Designing a minibinder against a cyanobacterial DUF2808 protein

The target is a DUF2808 domain-containing protein from Cyanophyceae.

Target sequence: MTSDDFQSNPQSRISSSSAGLASASLSSVRRKSALPLVRRAVRSSSDDTFATARSLGTYTGGRLNLRRRDSLSGQDRIDIFSLIVPNGVTLPAAAFRFSIQKGRVRYTLLGSVPSFGIPPQANFTQVLKGQGQINTNSVANTFGAPVVVYFQFERLGKKPTRYNFRVTSG

Starting binder: MKITKKEKTKEFKVDDDTIIRINETEYTYKDDDGDEVTQSNYEVAKEKNGELILKGTFPFFGPQKILN

This is the structural model for those sequences.
Amino acid sequence: MTSDDFQSNPQSRISSSSAGLASASLSSVRRKSALPLVRRAVRSSSDDTFATARSLGTYTGGRLNLRRRDSLSGQDRIDIFSLIVPNGVTLPAAAFRFSIQKGRVRYTLLGSVPSFGIPPQANFTQVLKGQGQINTNSVANTFGAPVVVYFQFERLGKKPTRYNFRVTSG
Amino acid sequence: MKITKKEKTKEFKVDDDTIIRINETEYTYKDDDGDEVTQSNYEVAKEKNGELILKGTFPFFGPQKILN
């Protein structure tokens, strides 16, 4: 039984739209009454689904060095970032460093295999506050298809929250 | 530290003759502040016409505390 044989069975199915499109459509319709450009409300909604996650690019090897900062205020309760990891690529051991300026943020790390029809699956969830660091393992993508890694930040409570994170290897 | 373990199984039918089966082992514990932490490992199998085409196990990109 070849348990790590994902590489030999590439998926030709396109599934990039399976999880988030319906939600984004409904959000757009509901917010039309405020402005012709509902992108501010949709921008709040546009990064709170996996289909509208903000891209961190594609990791193809070498030094991992990702950094973002943003805020979760008003109706913007969720930010989602995505990183594409091609088949055969190894994410190195890394340090996830964070700073939460006020309040609490629920951090969820997820993975999906869109060409196999596998929607985002949560791998790790933790409530973050203050400053800290989470060390992560090296992991190889042997699925035989690209994996999309998601970094989800959810504001807990009512206060606006600003956060900064950085993921670095070596 | 007290760790709770839970197993979950999901199946996805990708077409008439292809099924993807996902077995998840979910670990739950509390951090130093008493907040819940969840970490999961996954086993994924792909079958076509009843024949196992692919099977793999790996932790997804996660912390070192409860891993591998």

All structures and binding effects described here are computed predictions rather than measurements.

What happens when the binder takes L54K and F61M together? L54, in its fourth strand, grazes target F116 and F143, while loop residue F61 rests against target L91, L109, T136 and V139.

Result: The pair is predicted to improve binding, and this variant becomes the incumbent. The binder repositions, K54 brushes target T142, and M61 reaches target L64, L91, T136, F151 and V167. Flexible methionine may suit this largely hydrophobic pocket better than a rigid ring, though neither substitution is tested alone.

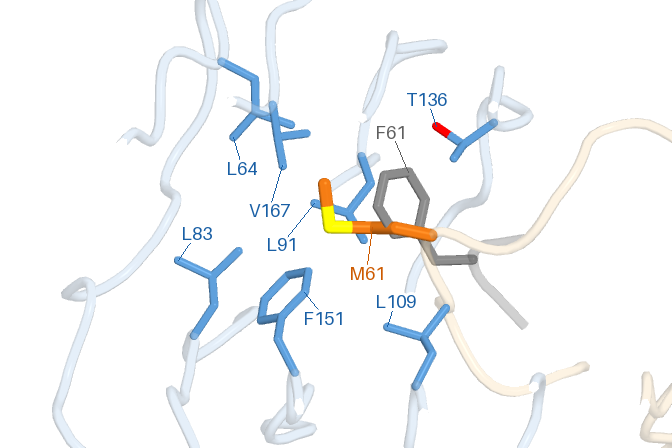
F61M near target L64, L91, T136, F151 and V167, with the old side chain gray, the new one orange and target residues blue. Here and below, any dashes link polar atoms that lie close in one sampled model; the text goes by what most predictions agree on, which may be fewer bonds.

Binder I22, in the second strand, touches target I118. What does I22R do?

Result: Predicted binding is impaired, so the incumbent stays. Arginine hydrogen-bonds to target Q121, but the binder moves and its K10 loses a hydrogen bond to that same residue. The gain seems merely to replace an existing bond while sacrificing a nonpolar contact.

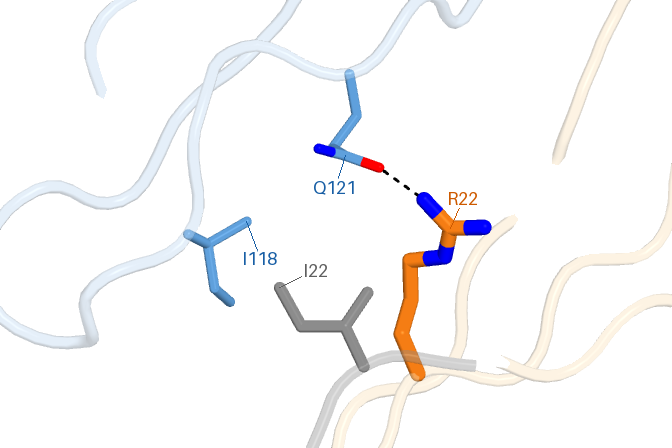
I22R beside target I118 and Q121.

How about D35V with M61F? Binder D35, in the third strand, forms a salt bridge with target R104 and touches V127, while M61 occupies its pocket.

Result: This variant is predicted to impair binding greatly and is dropped. V35 keeps the V127 contact but cannot form the salt bridge. In a shifted complex, F61 only skims target L109, N123 and V139. Either loss could be responsible.

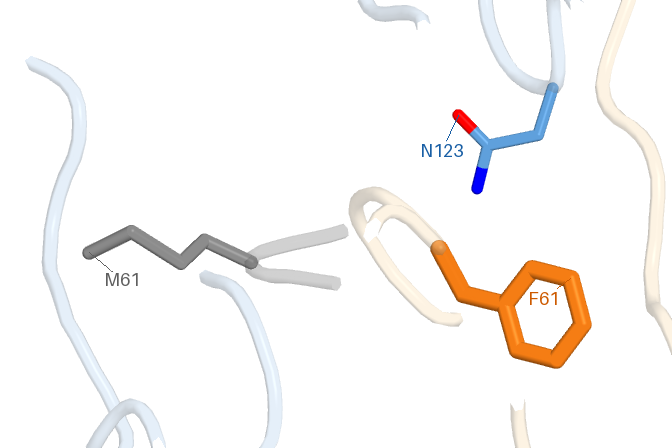
M61F near target N123, with the earlier binder superimposed on the new pose.

Binder I20, in the second strand, lies against target F116 and I118. Does moving its branch point with I20L matter?

Result: Predicted binding is essentially unchanged, and I20 is retained. Leucine keeps the F116 contact without I118, suggesting that a similar branched hydrophobe is enough here.

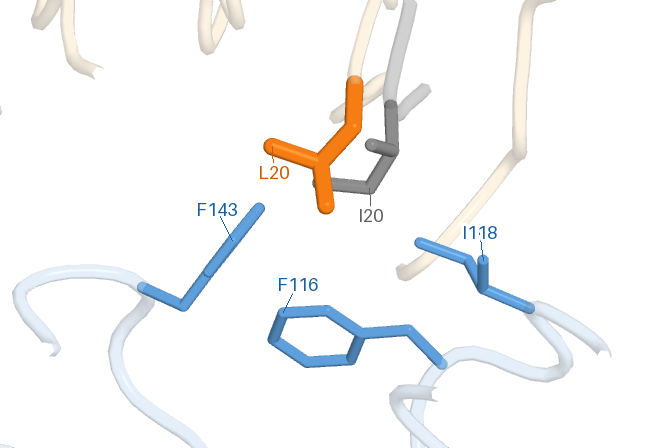
I20L among target F116, I118 and F143.

What follows from F58L, where the binder's loop phenylalanine meets target V113, Q121 and F143?

Result: The substitution is predicted to improve binding and joins the incumbent. Leucine still touches Q121 and F143. The binder resettles, bringing its V44 against target I118 and letting K54 hydrogen-bond to the backbone of target F143. A smaller hydrophobe may leave room for this arrangement.

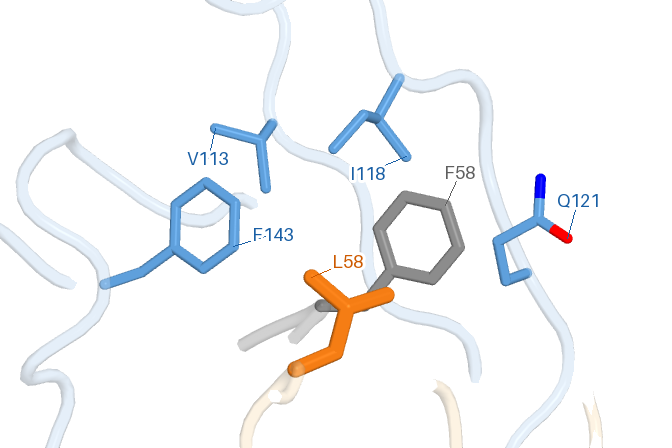
F58L with target V113, I118, Q121 and F143, the earlier binder overlaid on the new pose.

Binder Q64, in the same loop, now touches target N137. How does Q64L fare?

Result: It is predicted to impair binding severely and is set aside. Leucine also touches N137, but the binder shifts and K54 loses its hydrogen bond to target F143. A protruding greasy side chain may sit poorly beside a polar amide, although the contacts hardly explain so large an effect.

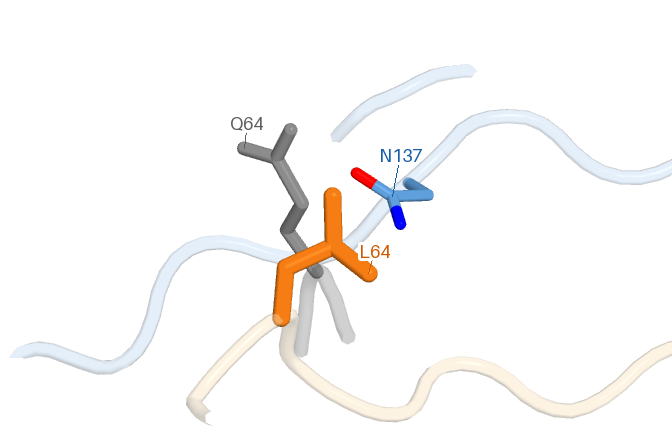
Q64L next to target N137.

And P59F, replacing a binder loop proline that rests on target V147?

Result: A large impairment of binding is predicted, so proline stays. Phenylalanine makes only glancing contact with target N123 and V139. Proline's compact ring restricts the backbone and probably holds the loop in a shape that fits.

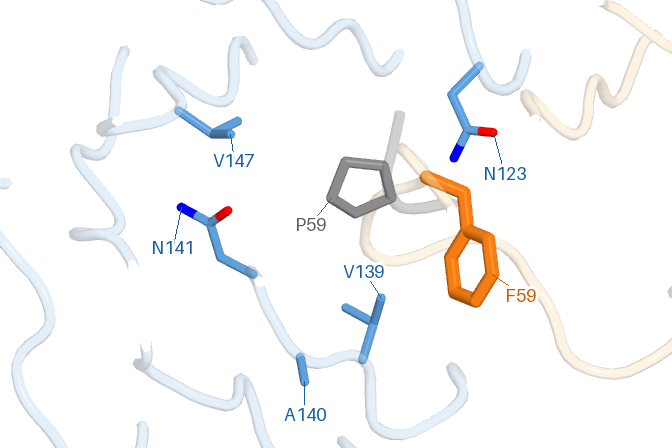
P59F near target N123, V139 and V147.

What of I53L together with P63L? Binder I53, in the fourth strand, has no consistent target contact, whereas loop residue P63 lies against target F124 and I134.

Result: The pair is predicted to impair binding greatly and is discarded. The binder moves, and neither leucine keeps a steady hold on the target. Losing the proline's contacts and rigidity is the likelier cause, but an effect of I53L on the binder's fold cannot be excluded.

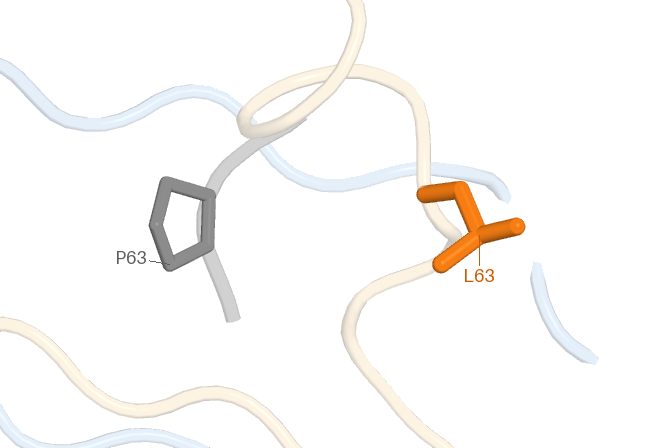
P63L, with the earlier binder superimposed on the new pose and no target residue close enough to draw.

What if Y42T and F60N replace a pair of binder aromatics? Y42, in the third strand, touches target Q121 and A122 and hydrogen-bonds to the A122 backbone. F60, in the loop, leans on target N123.

Result: Together they are predicted to improve binding, and both are carried forward. T42 hydrogen-bonds to N123, while N60 lightly brushes target L109, N123, T136 and N137. As the binder adjusts, its F12 and I22 meet target I118. Smaller polar side chains may suit the surroundings of N123, though this variant cannot divide the credit.

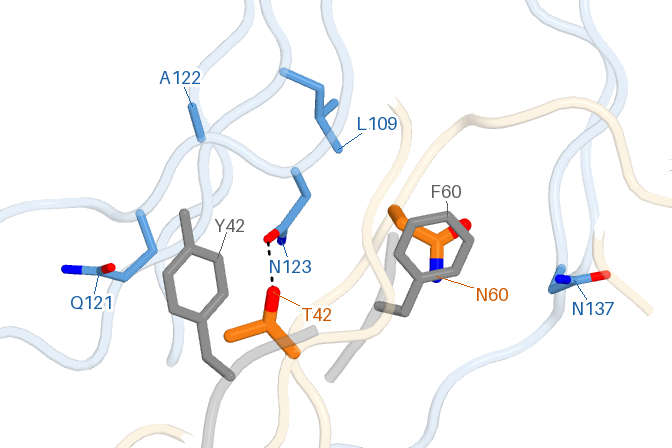
F60N and Y42T around target L109, Q121, A122, N123 and N137.

Binder K10, in the first strand, hydrogen-bonds to target Q121, and N60 has only those light contacts. What comes of K10Y with N60A?

Result: The prediction is impaired binding, leaving the incumbent in place. Y10 meets target V29 and R30 instead of Q121, A60 touches target N123, and the displaced binder loses the bond from T42 to N123. The new contacts apparently do not repay the lost hydrogen bonds.

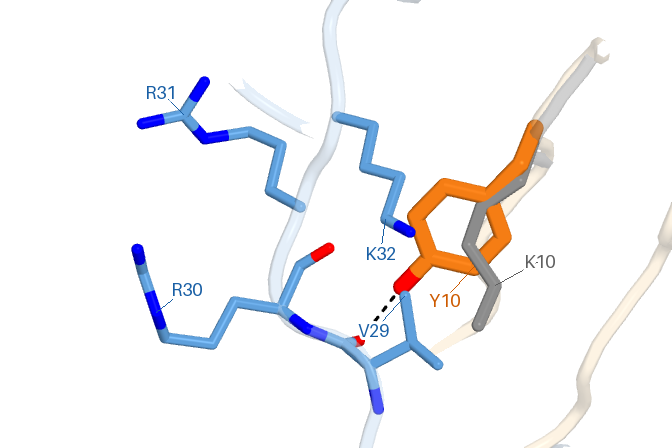
K10Y beside target V29, R30, R31 and K32, the earlier binder overlaid on the new pose.

How does the loop respond to M61W and G62N? Binder M61 currently contacts target F96, L109, T136, F151 and V167, and G62 grazes target F124, I134, N135 and T136.

Result: These substitutions are predicted to impair binding, and neither is kept. Tryptophan contacts much of the pocket and hydrogen-bonds to target T136 and the backbones of P92 and N137. N62 also bonds to N137, while binder K55 loses its backbone hydrogen bond to target T142. Such rich contacts do not explain the outcome; extra bulk or the loss of glycine's flexibility may strain the loop.

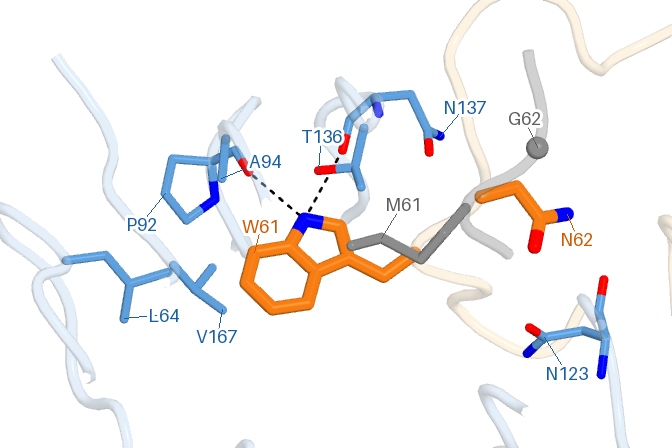
M61W and G62N with target L64, P92, A94, T136, N137 and V167, the earlier binder superimposed on the new pose.

Binder T38, in the third strand, pairs backbone to backbone with target T125. What does T38S change?

Result: Binding is predicted to stay about the same, and the incumbent keeps T38. Serine makes the same backbone hydrogen bond, so threonine's methyl group seems to matter little.

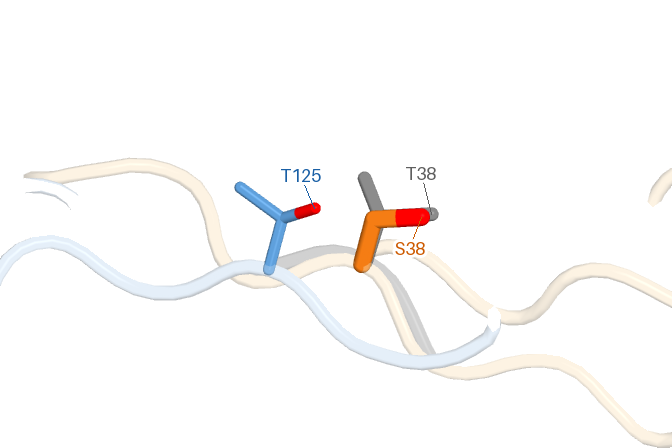
T38S opposite target T125.

Binder I20 still touches target F116 and I118. How does I20M compare?

Result: Methionine is predicted to impair binding and is not adopted. It touches both residues, but binder K46 loses contact with F116, and K55 loses its bond to target T142. Since leucine was tolerated, this site may prefer a compact branched chain to a long flexible one.

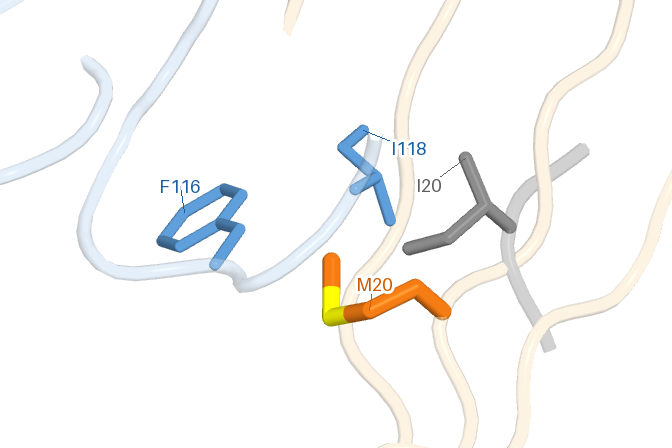
I20M against target F116 and I118.

What about V44T, given that this valine in the binder's third strand sits against target F116 and F143?

Result: The variant is rejected, as it is predicted to impair binding sharply. Threonine touches target I118 and F143, while binder F12 and I22 both lose I118. Although nearly the same shape as valine, it brings a hydroxyl into a hydrophobic cluster, where giving up water is probably costly.

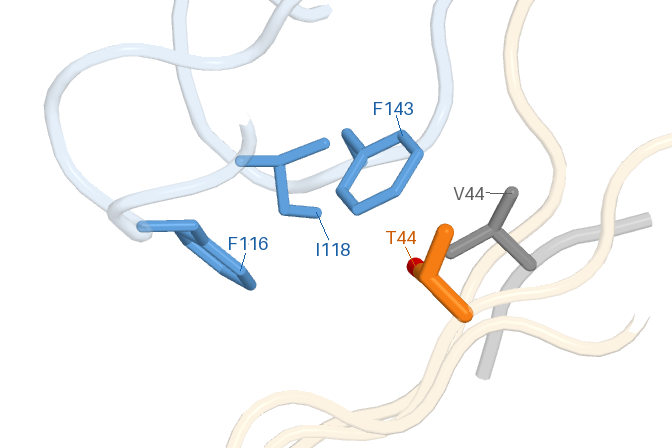
V44T among target F116, I118 and F143.

Binder Q64 now touches target N135, T136 and N137, hydrogen-bonding to N137 and the T136 backbone. What is the effect of Q64P?

Result: Proline is predicted to improve binding and enters the incumbent. It has no steady target contact itself, but binder N60 gains hydrogen bonds to N137, including one between backbones, and T57 meets target V139. Proline may steer the loop into this arrangement through a backbone constraint that leucine could not supply.

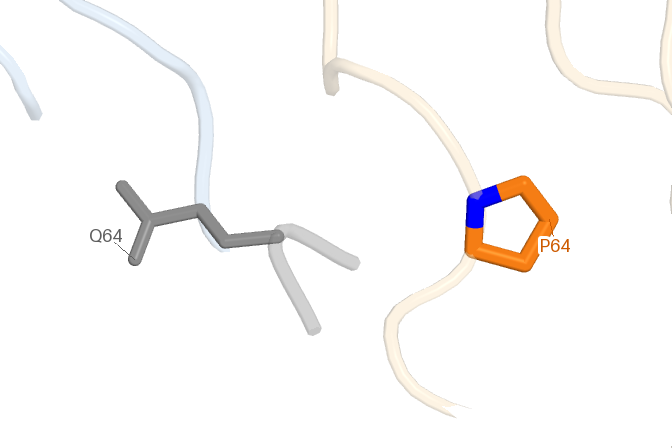
Q64P, with the earlier binder overlaid on the new pose and no target residue near enough to show.

Binder T42 hydrogen-bonds to target N123. What happens if T42Y restores the original tyrosine?

Result: The reversal is predicted to impair binding, so threonine remains. Tyrosine regains target Q121 and A122, including the backbone hydrogen bond, but binder S40, K55 and T57 lose contacts with target N123, T142 and V139, respectively. Tested alone in this background, threonine is preferred, perhaps because it lets neighboring residues settle closer.

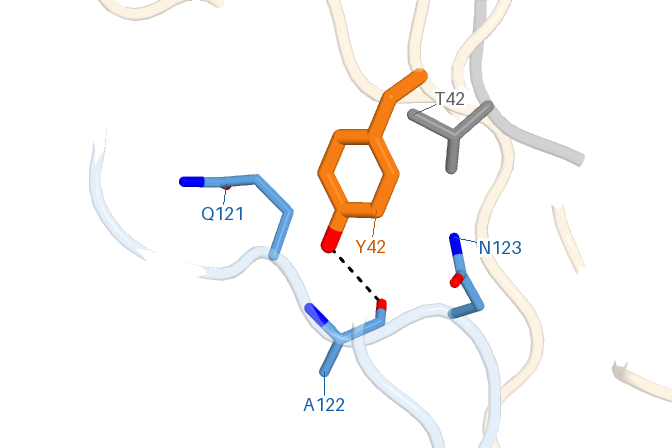
T42Y near target Q121, A122 and N123.

The best design overall carries Y42T, L54K, F58L, F60N, F61M and Q64P. It is predicted to bind far better than the starting binder, and its interface is modelled with confidence.

Final binder: MKITKKEKTKEFKVDDDTIIRINETEYTYKDDDGDEVTQSNTEVAKEKNGELIKKGTLPNMGPPKILN

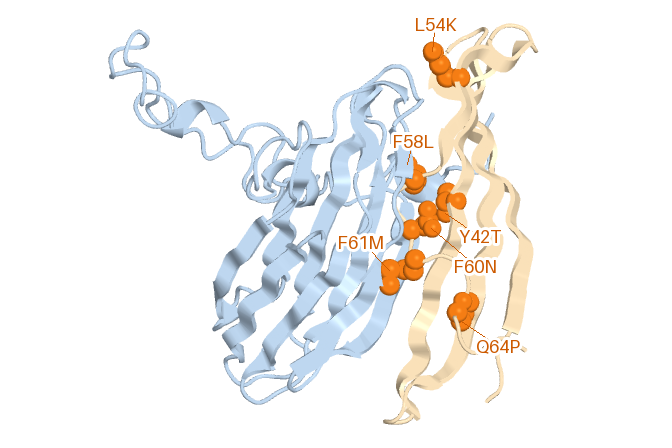
The whole final complex, with the target pale blue, the binder pale orange and side chains that differ from the start as orange spheres.

What, then, does this target want? The predictions favor a binder strand paired with the target's backbone, through binder T38 and S40 to target T125 and N123, with a small polar residue at 42 bonding to N123. Beside it, they favor nonpolar side chains over target F116, I118 and F143: isoleucine or leucine at binder position 20, isoleucine at 22, valine at 44 and leucine at 58. The best design also keeps binder K10 bonded to target Q121, and salt bridges from binder D33 and D35 to target K129 and R104, though none is tested alone.

In the binder's loop, the predictions favor shape over bulk. P59 ends up against target L91, V139, V147 and V149, N60 bonds to target N137, and prolines remain at 63 and 64. Methionine at 61, finally resting on target F124, I134, N135 and T136, features in better variants than either aromatic, always alongside another change. The predictions argue against polar or charged groups at binder positions 22 and 44, methionine at 20, large rings at 42, 58 and 59, and leucine at 64, and they give no reason to value extra contacts for their own sake.